Client: The target is an alcohol dehydrogenase catalytic domain-containing protein from Methanomassiliicoccus luminyensis, possibly just one domain of it.

Target sequence: MMRSTAGEIPRPRSAGTMKALVAYPPNRGSVVLEERPIPSPGPGQALLSVVRVGIDGTDMEIGEGVYGAPPEGERGLIIGHEALARVEEVGGGVTNVKAGDLVVPTVRRPCPENCINCRSGEMDRCRTGHYREHGIHMLHGFAAEKGLTDAKYLVKA

Starting minibinder, 71 residues: VSEEEEIVPHLVIIYNRETGEVMMHMVDAPAGLSDQEEVRRRVDEIAKRNPRVREFLERNPDILAEVLKLG

Co-folded model of the target and the binder:
């Protein structure tokens, strides 16, 4: 006898999804408000409830297909690189923030190869081109109900 | 007696379905901002102070708005 799975049930605005503003660079005019799965924080990560997001010319350029790239293996990018947020949940090993804290995530992350420039904090001089920027380059942003980031990059507000 | 209206941030997204043009703007409003007429009224107020919003509305007289409630 086959078991029915919860994954087969249509889910409009269930507890497992959130609204997010997604661009599909390099496609022009591709910005759309979508339902996306709520991410779960893994070790060292924090799930954030977004309070405010900053929108500027960079976000418009991404929506026009001029700039930006989705995470590896994905087609769309949740935009929004500047945010004020509240910690909702932390993953294992997180000690610098806790649920309820008001925080600002920094934007840039080292490339996975951890090249000498990324390792020294100079991600704008990344030697591999694989540095990451929330809401801009290879890392989802914060124009969404919730966002995920490594807790060590959170600044208490 | 609506003195308990909480003002919360919303991200308003305005689309021209024919051209694919989009504009985005943060709006502080009572929770439940979703009515197209109310959204348009607030965007019109922003347009008085923001030339980019005004020019967008002039190019795009028929728009659809979507709203992402934050906070």
């Amino acid at each position: 006898m086959m078991r029915s799975t919860a994954g087969e049930i249509p889910r409009p605005r269930s507890a497992g999804t959130m609204k997010a503003l997604v661009a599909y660079p390099p496609n022009r005019g591709s910005v759309v408000l979508e339902e996306r799965p709520i991410p779960s924080p893994g070790p060292g990560q924090a799930l954030l409830s977004v309070v405010r997001v900053g929108i500027d010319g960079t976000d418009m350029e991404i929506g026009e297909g001029v700039y930006g790239a989705p995470p590896e293996g994905e087609r769309g990018l949740i935009i929004g690189h500047e945010a004020l947020a509240r910690v909702e949940e932390v993953g294992g090993g997180v000690t610098n923030v806790k649920a309820g804290d008001l925080v600002v995530p920094t934007v840039r992350r080292p490339c996975p190869e951890n090249c000498i420039n990324c390792r020294s904090g100079e991600m704008d001089r990344c030697r591999t081109g694989h540095y990451r920027e929330h809401g801009i380059h290879m890392l989802h942003g914060f124009a969404a109900e919730k966002g995920l980031t490594d807790a060590k990059y959170l600044v208490k507000a | 007696v609506s003195e308990e209206e909480e003002i919360v941030p919303h991200l308003v997204i305005i689309y021209n379905r024919e051209t694919g043009e989009v504009m985005m703007h943060m709006v502080d409003a009572p929770a439940g901002l979703s009515d197209q007429e109310e959204v348009r009224r607030r965007v019109d107020e922003i347009a008085k102070r923001n030339p980019r919003v005004r020019e967008f509305l002039e190019r795009n007289p028929d728009i659809l708005a979507e709203v992402l409630k934050l906070g």

What is the site like?

Consultant: The binder's three strands meet hydrophobic target residues such as L21, L33, V53 and I55, along with charged ones such as K19 and R52. Every structure and outcome here is a computed prediction, not a measurement. Each design is compared with the template, the best one up to that point.

Client: Consider E66H. Binder E66, on the third strand, rests against target L33. Does the edit raise, lower or preserve predicted binding?

Consultant: Lowers it. Histidine still touches target L33, while binder L11 gains target L21 and binder V22 gains packing and a hydrogen bond with target E64. Those contacts don't explain the decline.

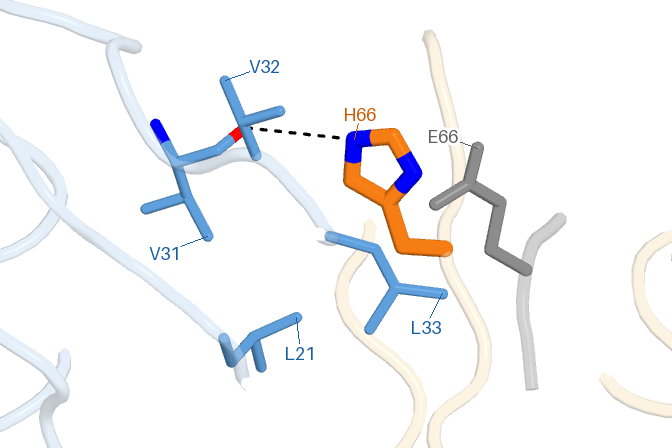
E66H near target L21, V31 and L33, with the old side chain gray, the new one orange and target residues blue. In every panel, a dashed line is a polar contact in that particular model; the discussion ignores those that don't recur across predictions.

Client: Binder L11, on the first strand, sits against target I55. Give me a call on L11A: keep, cut or indifferent?

Consultant: Cut; predicted binding worsens. Alanine only grazes target L21, V53 and I55, and binder M24 loses target M60. A methyl group is probably too small to fill this hydrophobic space.

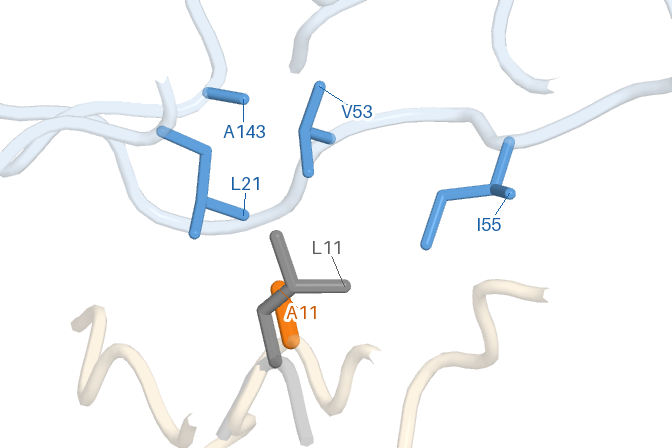
L11A among target L21, V53, I55 and A143.

Client: Binder L70, in the terminal loop, nestles against target V50, R52 and V53. Does L70V make this a better binder?

Consultant: No, it is predicted to be a far worse one. Valine touches target V50 and V51 but misses R52 and V53, suggesting that leucine's extra reach matters.

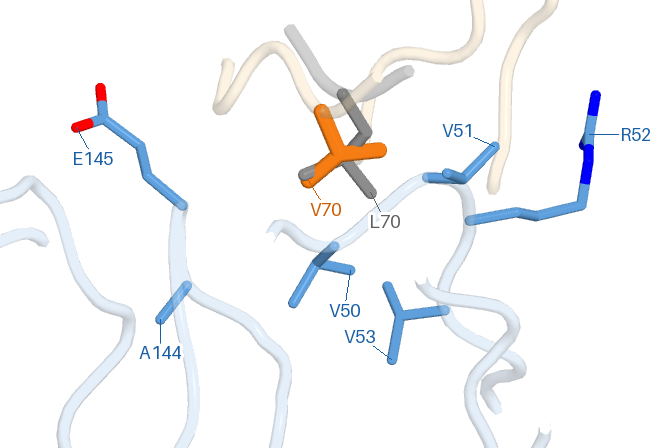
L70V beside target V50, V51, R52 and V53.

Client: Hypothetically, would E66R, reversing the charge that lies against target L33, make binding worse or better?

Consultant: Much worse in the prediction, with no reliable placement of the binder. Arginine's length or positive charge may be unsuitable here.

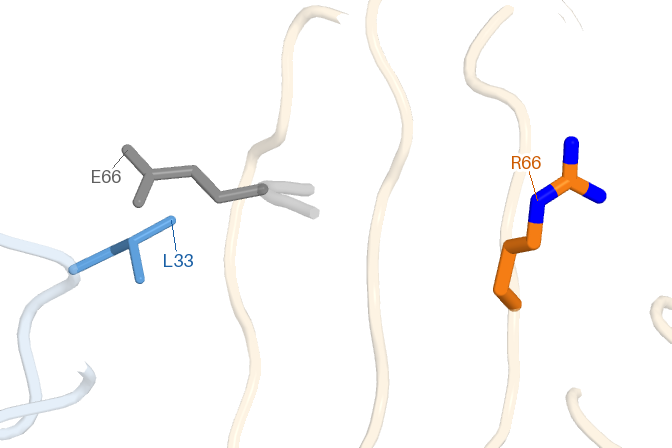
E66R overlaid on the template's pose, beside target L33.

Client: Consider Y15W. Binder Y15, on the first strand, only brushes target V31, V32 and L33. Does expected binding rise, fall or hold?

Consultant: It falls. Tryptophan finds no consistent contact with the target, so the larger ring seems to add bulk without adding useful packing.

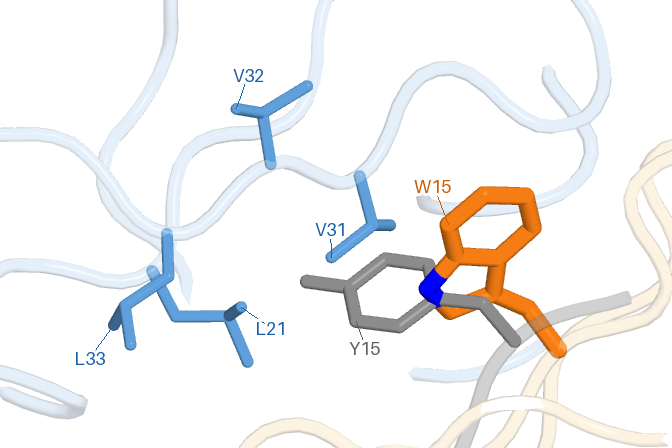
Y15W near target L21, V31, V32 and L33.

Client: L70H replaces the leucine lying against target V50, R52 and V53. Keep, cut or indifferent?

Consultant: Cut; modelled binding worsens sharply, and the binder has no dependable bound position. A polar ring is probably a poor substitute for leucine between those valines.

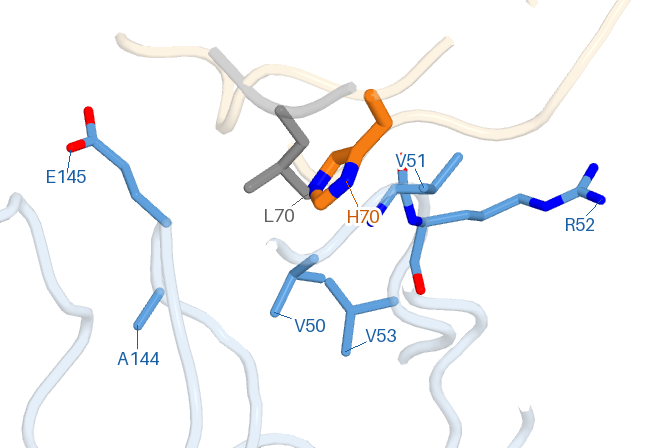
L70H with target V50, R52 and V53.

Client: Does L11E, changing the leucine that touches target I55, make a better binder?

Consultant: No, a far worse one by prediction. No convincing complex emerges, likely because burying a carboxylate among hydrophobic side chains strips away its water without compensation.

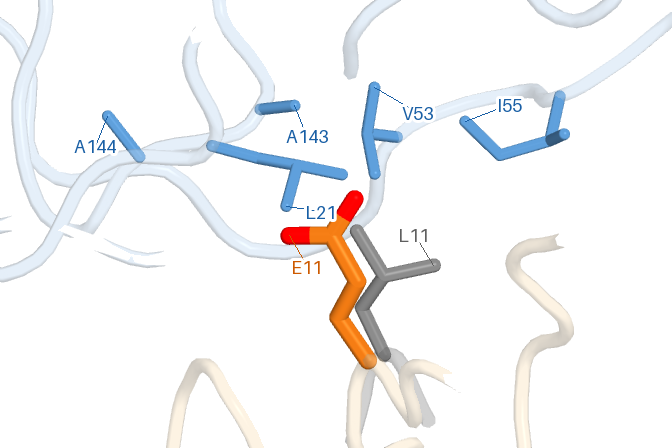
L11E overlaid on the template's pose, among target L21, V53 and I55.

Client: Would L11W, at that same contact with target I55, make binding worse or better?

Consultant: Far worse, as computed, and the binder's placement is uncertain. Tryptophan is hydrophobic but probably too large. Together with alanine and glutamate, it suggests that this space suits a medium-sized nonpolar side chain.

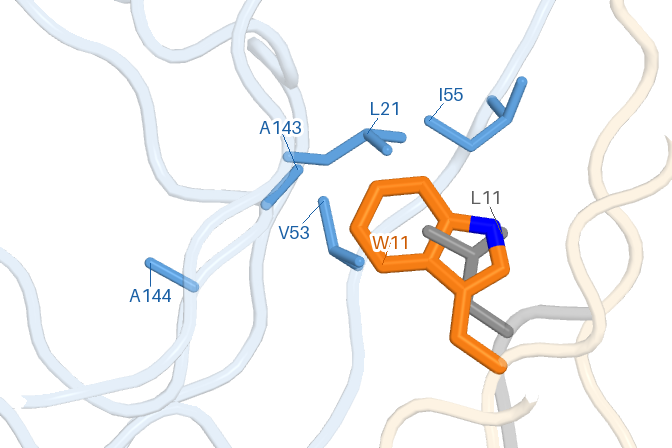
L11W among target L21, V53, I55 and A143.

Client: Consider P9A. Binder P9, on the first strand, leans on target R52. Does the edit raise, lower or preserve predicted binding?

Consultant: Roughly preserves it, so the template stays. Alanine leans on target R52 too, which suggests the proline ring is not essential.

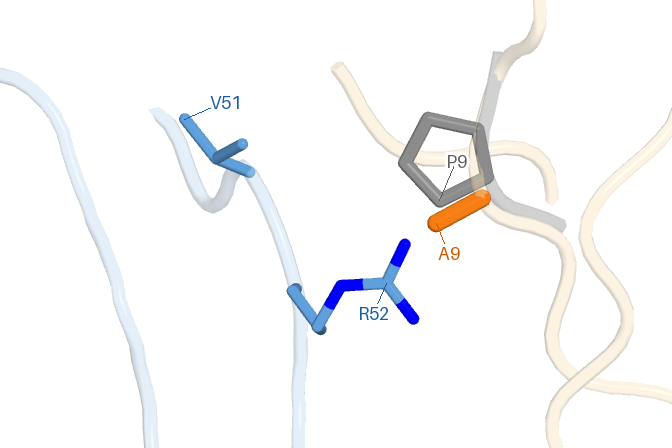
P9A beside target V51 and R52.

Client: Binder I14, on the first strand, has no consistent target contact. What is your call on I14L?

Consultant: Keep; predicted binding improves, and I14L enters the template. Leucine has no consistent target contact either, but neighboring binder Y15 gains a hydrogen bond to the backbone of target V31. The benefit may be indirect, through a small shift in how the strand sits.

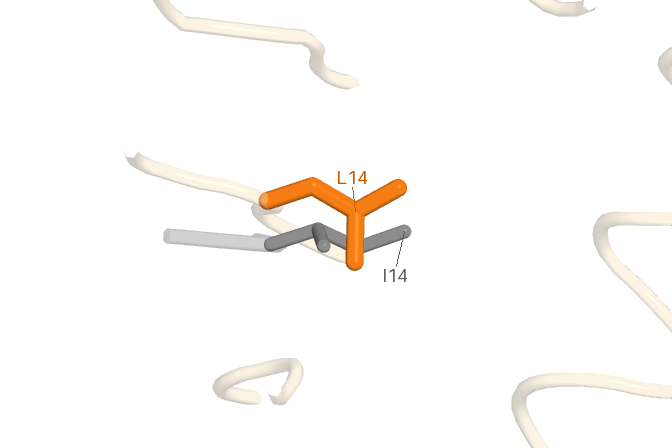
I14L on the binder, with no target residue close enough to draw.

Client: Does P9D, replacing the proline against target R52, improve on this template?

Consultant: No, it is expected to bind far worse. Aspartate keeps the packing and forms a salt bridge with target R52. However, binder G71 loses its backbone hydrogen bond to target V51, and binder L11 and V22 lose target V53 and M60, respectively. The new charge pair may pull the binder out of alignment.

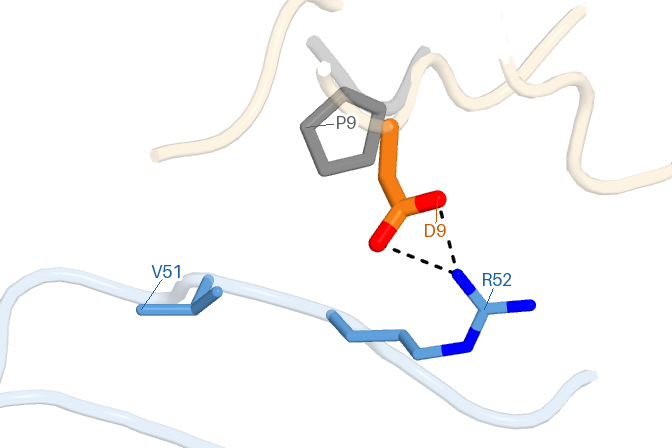
P9D beside target V51 and R52.

Client: Binder M24, on the second strand, touches target L21, I55, D59, M60 and I79. Would M24I make binding worse or better?

Consultant: Worse, by prediction. Isoleucine retains target L21, I55 and M60 but misses D59 and I79. Some new packing appears elsewhere, yet the hydrogen bonds from binder Y15 to target V31 and binder G71 to target V51 disappear. Methionine's flexible chain probably reaches where a shorter, branched one cannot.

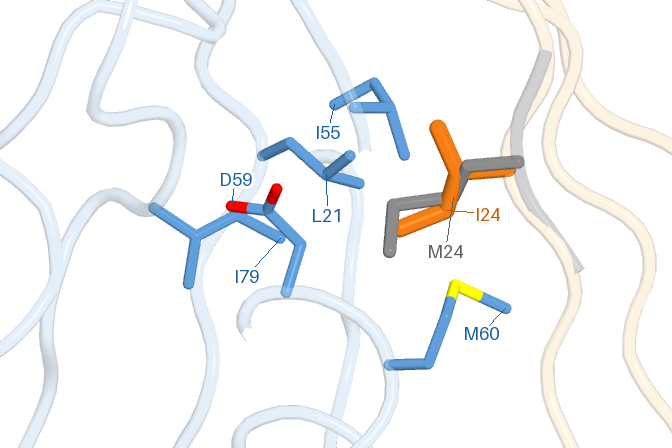
M24I among target L21, I55, D59, M60 and I79.

Client: Consider L68E. Binder L68, on the third strand, lies against target K19, L33 and A144. Does modelled binding rise, fall or hold?

Consultant: It falls steeply, leaving no trustworthy bound arrangement. Target K19 might look like a partner for glutamate, but this spot apparently depends on nonpolar packing.

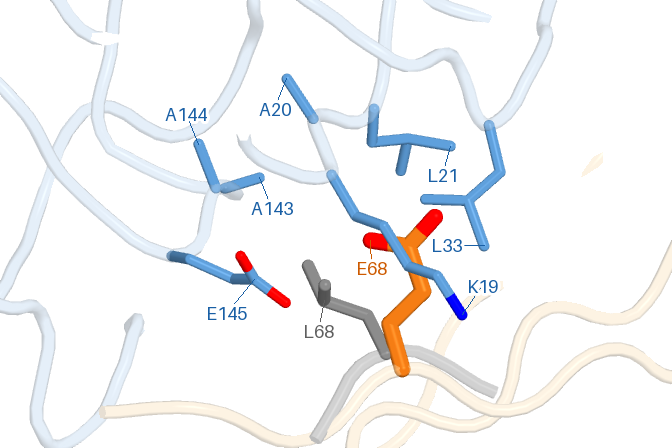
L68E overlaid on the template's pose, near target K19, L33 and A144.

Client: Binder D28, on the second strand, forms a salt bridge with target R52. Is D28E a keep, a cut or indifferent?

Consultant: Cut; predicted binding is far worse. The bridge survives, but binder Y15 and G71 lose their hydrogen bonds to target V31 and V51, respectively, and binder V22 leaves target M60. Accommodating an extra methylene while holding the bridge may displace the binder.

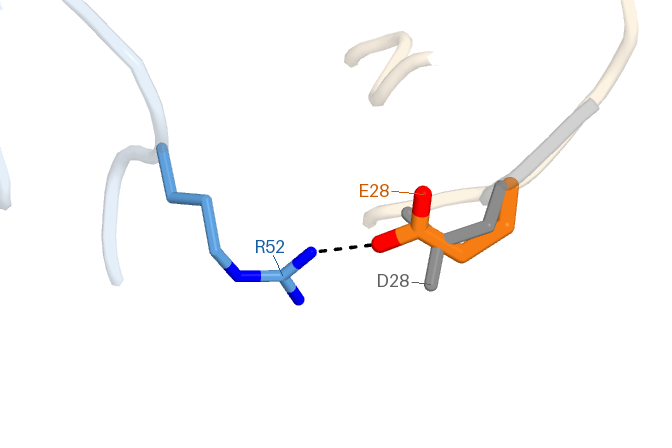
D28E beside target R52.

Client: In this template, binder Y15 hydrogen-bonds to the backbone of target G29, S30 and V31, and rests on G29 and V31. Does Y15N make a better binder?

Consultant: Yes, it is predicted to, and the template becomes I14L+Y15N. Asparagine bonds to the backbone of target G29 and V31 and still rests on G29. Binder V22 trades target M60 for V31, while binder L11 loses target V53. A compact amide may fit this loop better than an aromatic ring does.

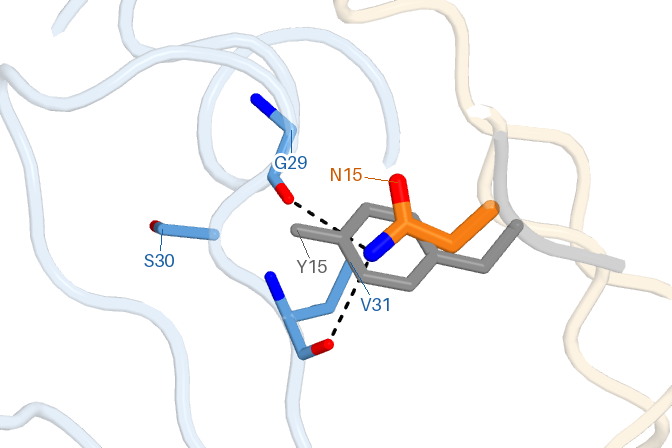
Y15N beside target G29, S30 and V31.

Client: Binder E66 now hydrogen-bonds to the backbone of target L33 as well as touching it. On this template, would E66H be worse or better?

Consultant: Worse again for predicted binding. Histidine contacts target V32 and L33 without that hydrogen bond. Despite added packing elsewhere, binder N15 loses its bond to target G29, and binder V22 loses target V31. Glutamate may help position this edge of the interface.

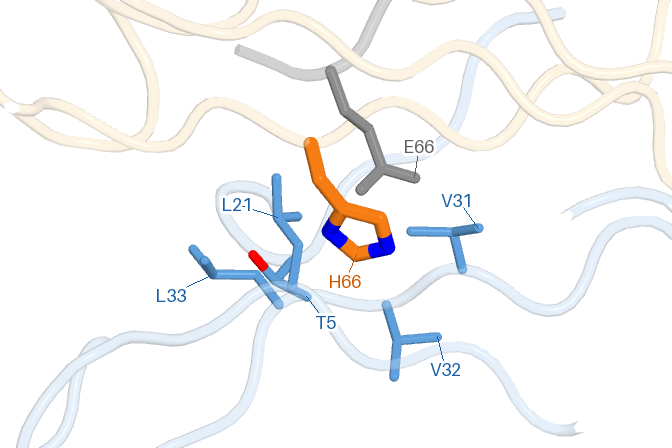
E66H near target L21, V31, V32 and L33.

Client: Consider L68Y, at the leucine touching target K19, L33 and A144. Does it raise, lower or preserve expected binding?

Consultant: Lowers it greatly. Tyrosine keeps only target L33. Binder M23 and M26 find new contacts, but binder P9 and E66 lose their packing, and binder G71 loses its backbone bond to target V50. The ring is probably too bulky and shifts the binder.

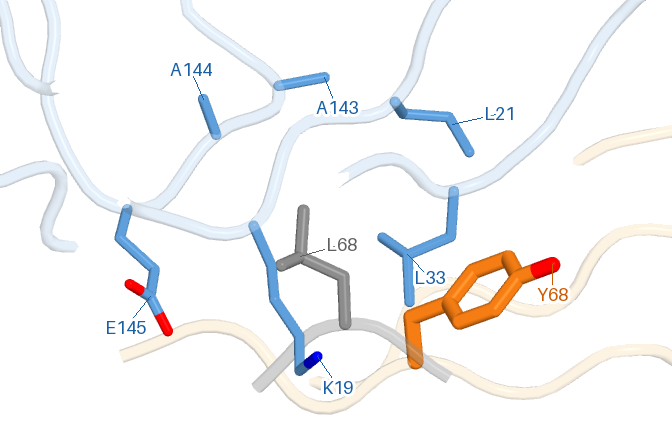
L68Y near target K19, L21, L33 and A144.

Client: Binder L64 sits in a loop without lasting target contact. Your call on L64D?

Consultant: Indifferent; predicted binding is about flat, and the template keeps leucine. Aspartate doesn't engage the target either, which probably explains the tolerance.

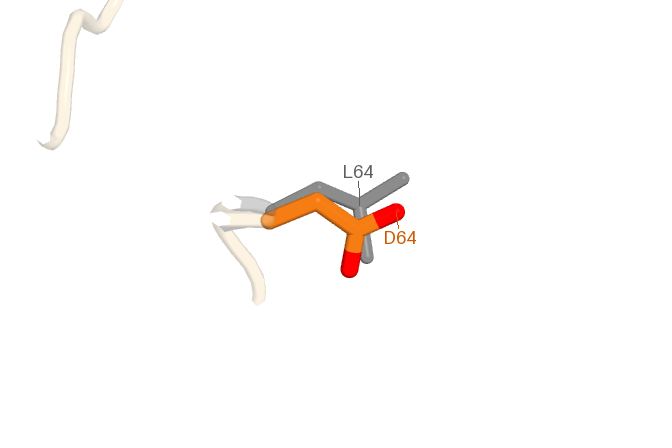
L64D on the binder, with no target residue near enough to draw.

Client: Which design is best overall?

Consultant: I14L+Y15N. It is predicted to bind far better than the starting design, and its interface is modelled with confidence.

Final sequence: VSEEEEIVPHLVILNNRETGEVMMHMVDAPAGLSDQEEVRRRVDEIAKRNPRVREFLERNPDILAEVLKLG

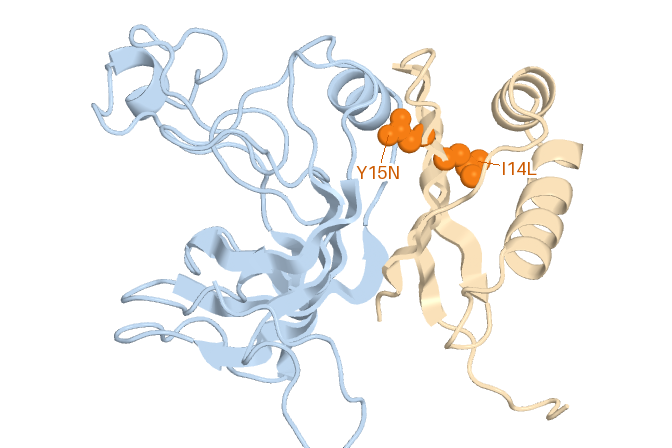
The final complex, with the target pale blue, the binder pale orange and the I14L+Y15N side chains as orange spheres.

Client: What does this target want from a binder?

Consultant: The predictions favor closely fitted hydrophobic side chains. Binder L11 sits on target I55, binder L68 on target K19, L33 and A144, and binder L70 on target V50, R52 and V53. Every replacement tried for these leucines fares worse, whether smaller, bulkier or more polar. Binder M24 seems to need its reach toward target D59 and I79. Binder I13 and V22 add packing, though neither is tested by an edit.

Around that core, the predictions favor well-placed polar contacts: binder N15 with the backbone of target G29 and V31, binder E66 with the backbone of target L33, and the short binder D28 with target R52. Binder G71 pairs its backbone with target V50 and V51. Leucine at binder position 14 appears to help indirectly, while position 9 tolerates alanine and position 64 aspartate.

They disfavor tryptophan at binder position 15, histidine or arginine at 66, a longer acid at 28, and an added acid at 9 or 68, even with a positive target residue nearby.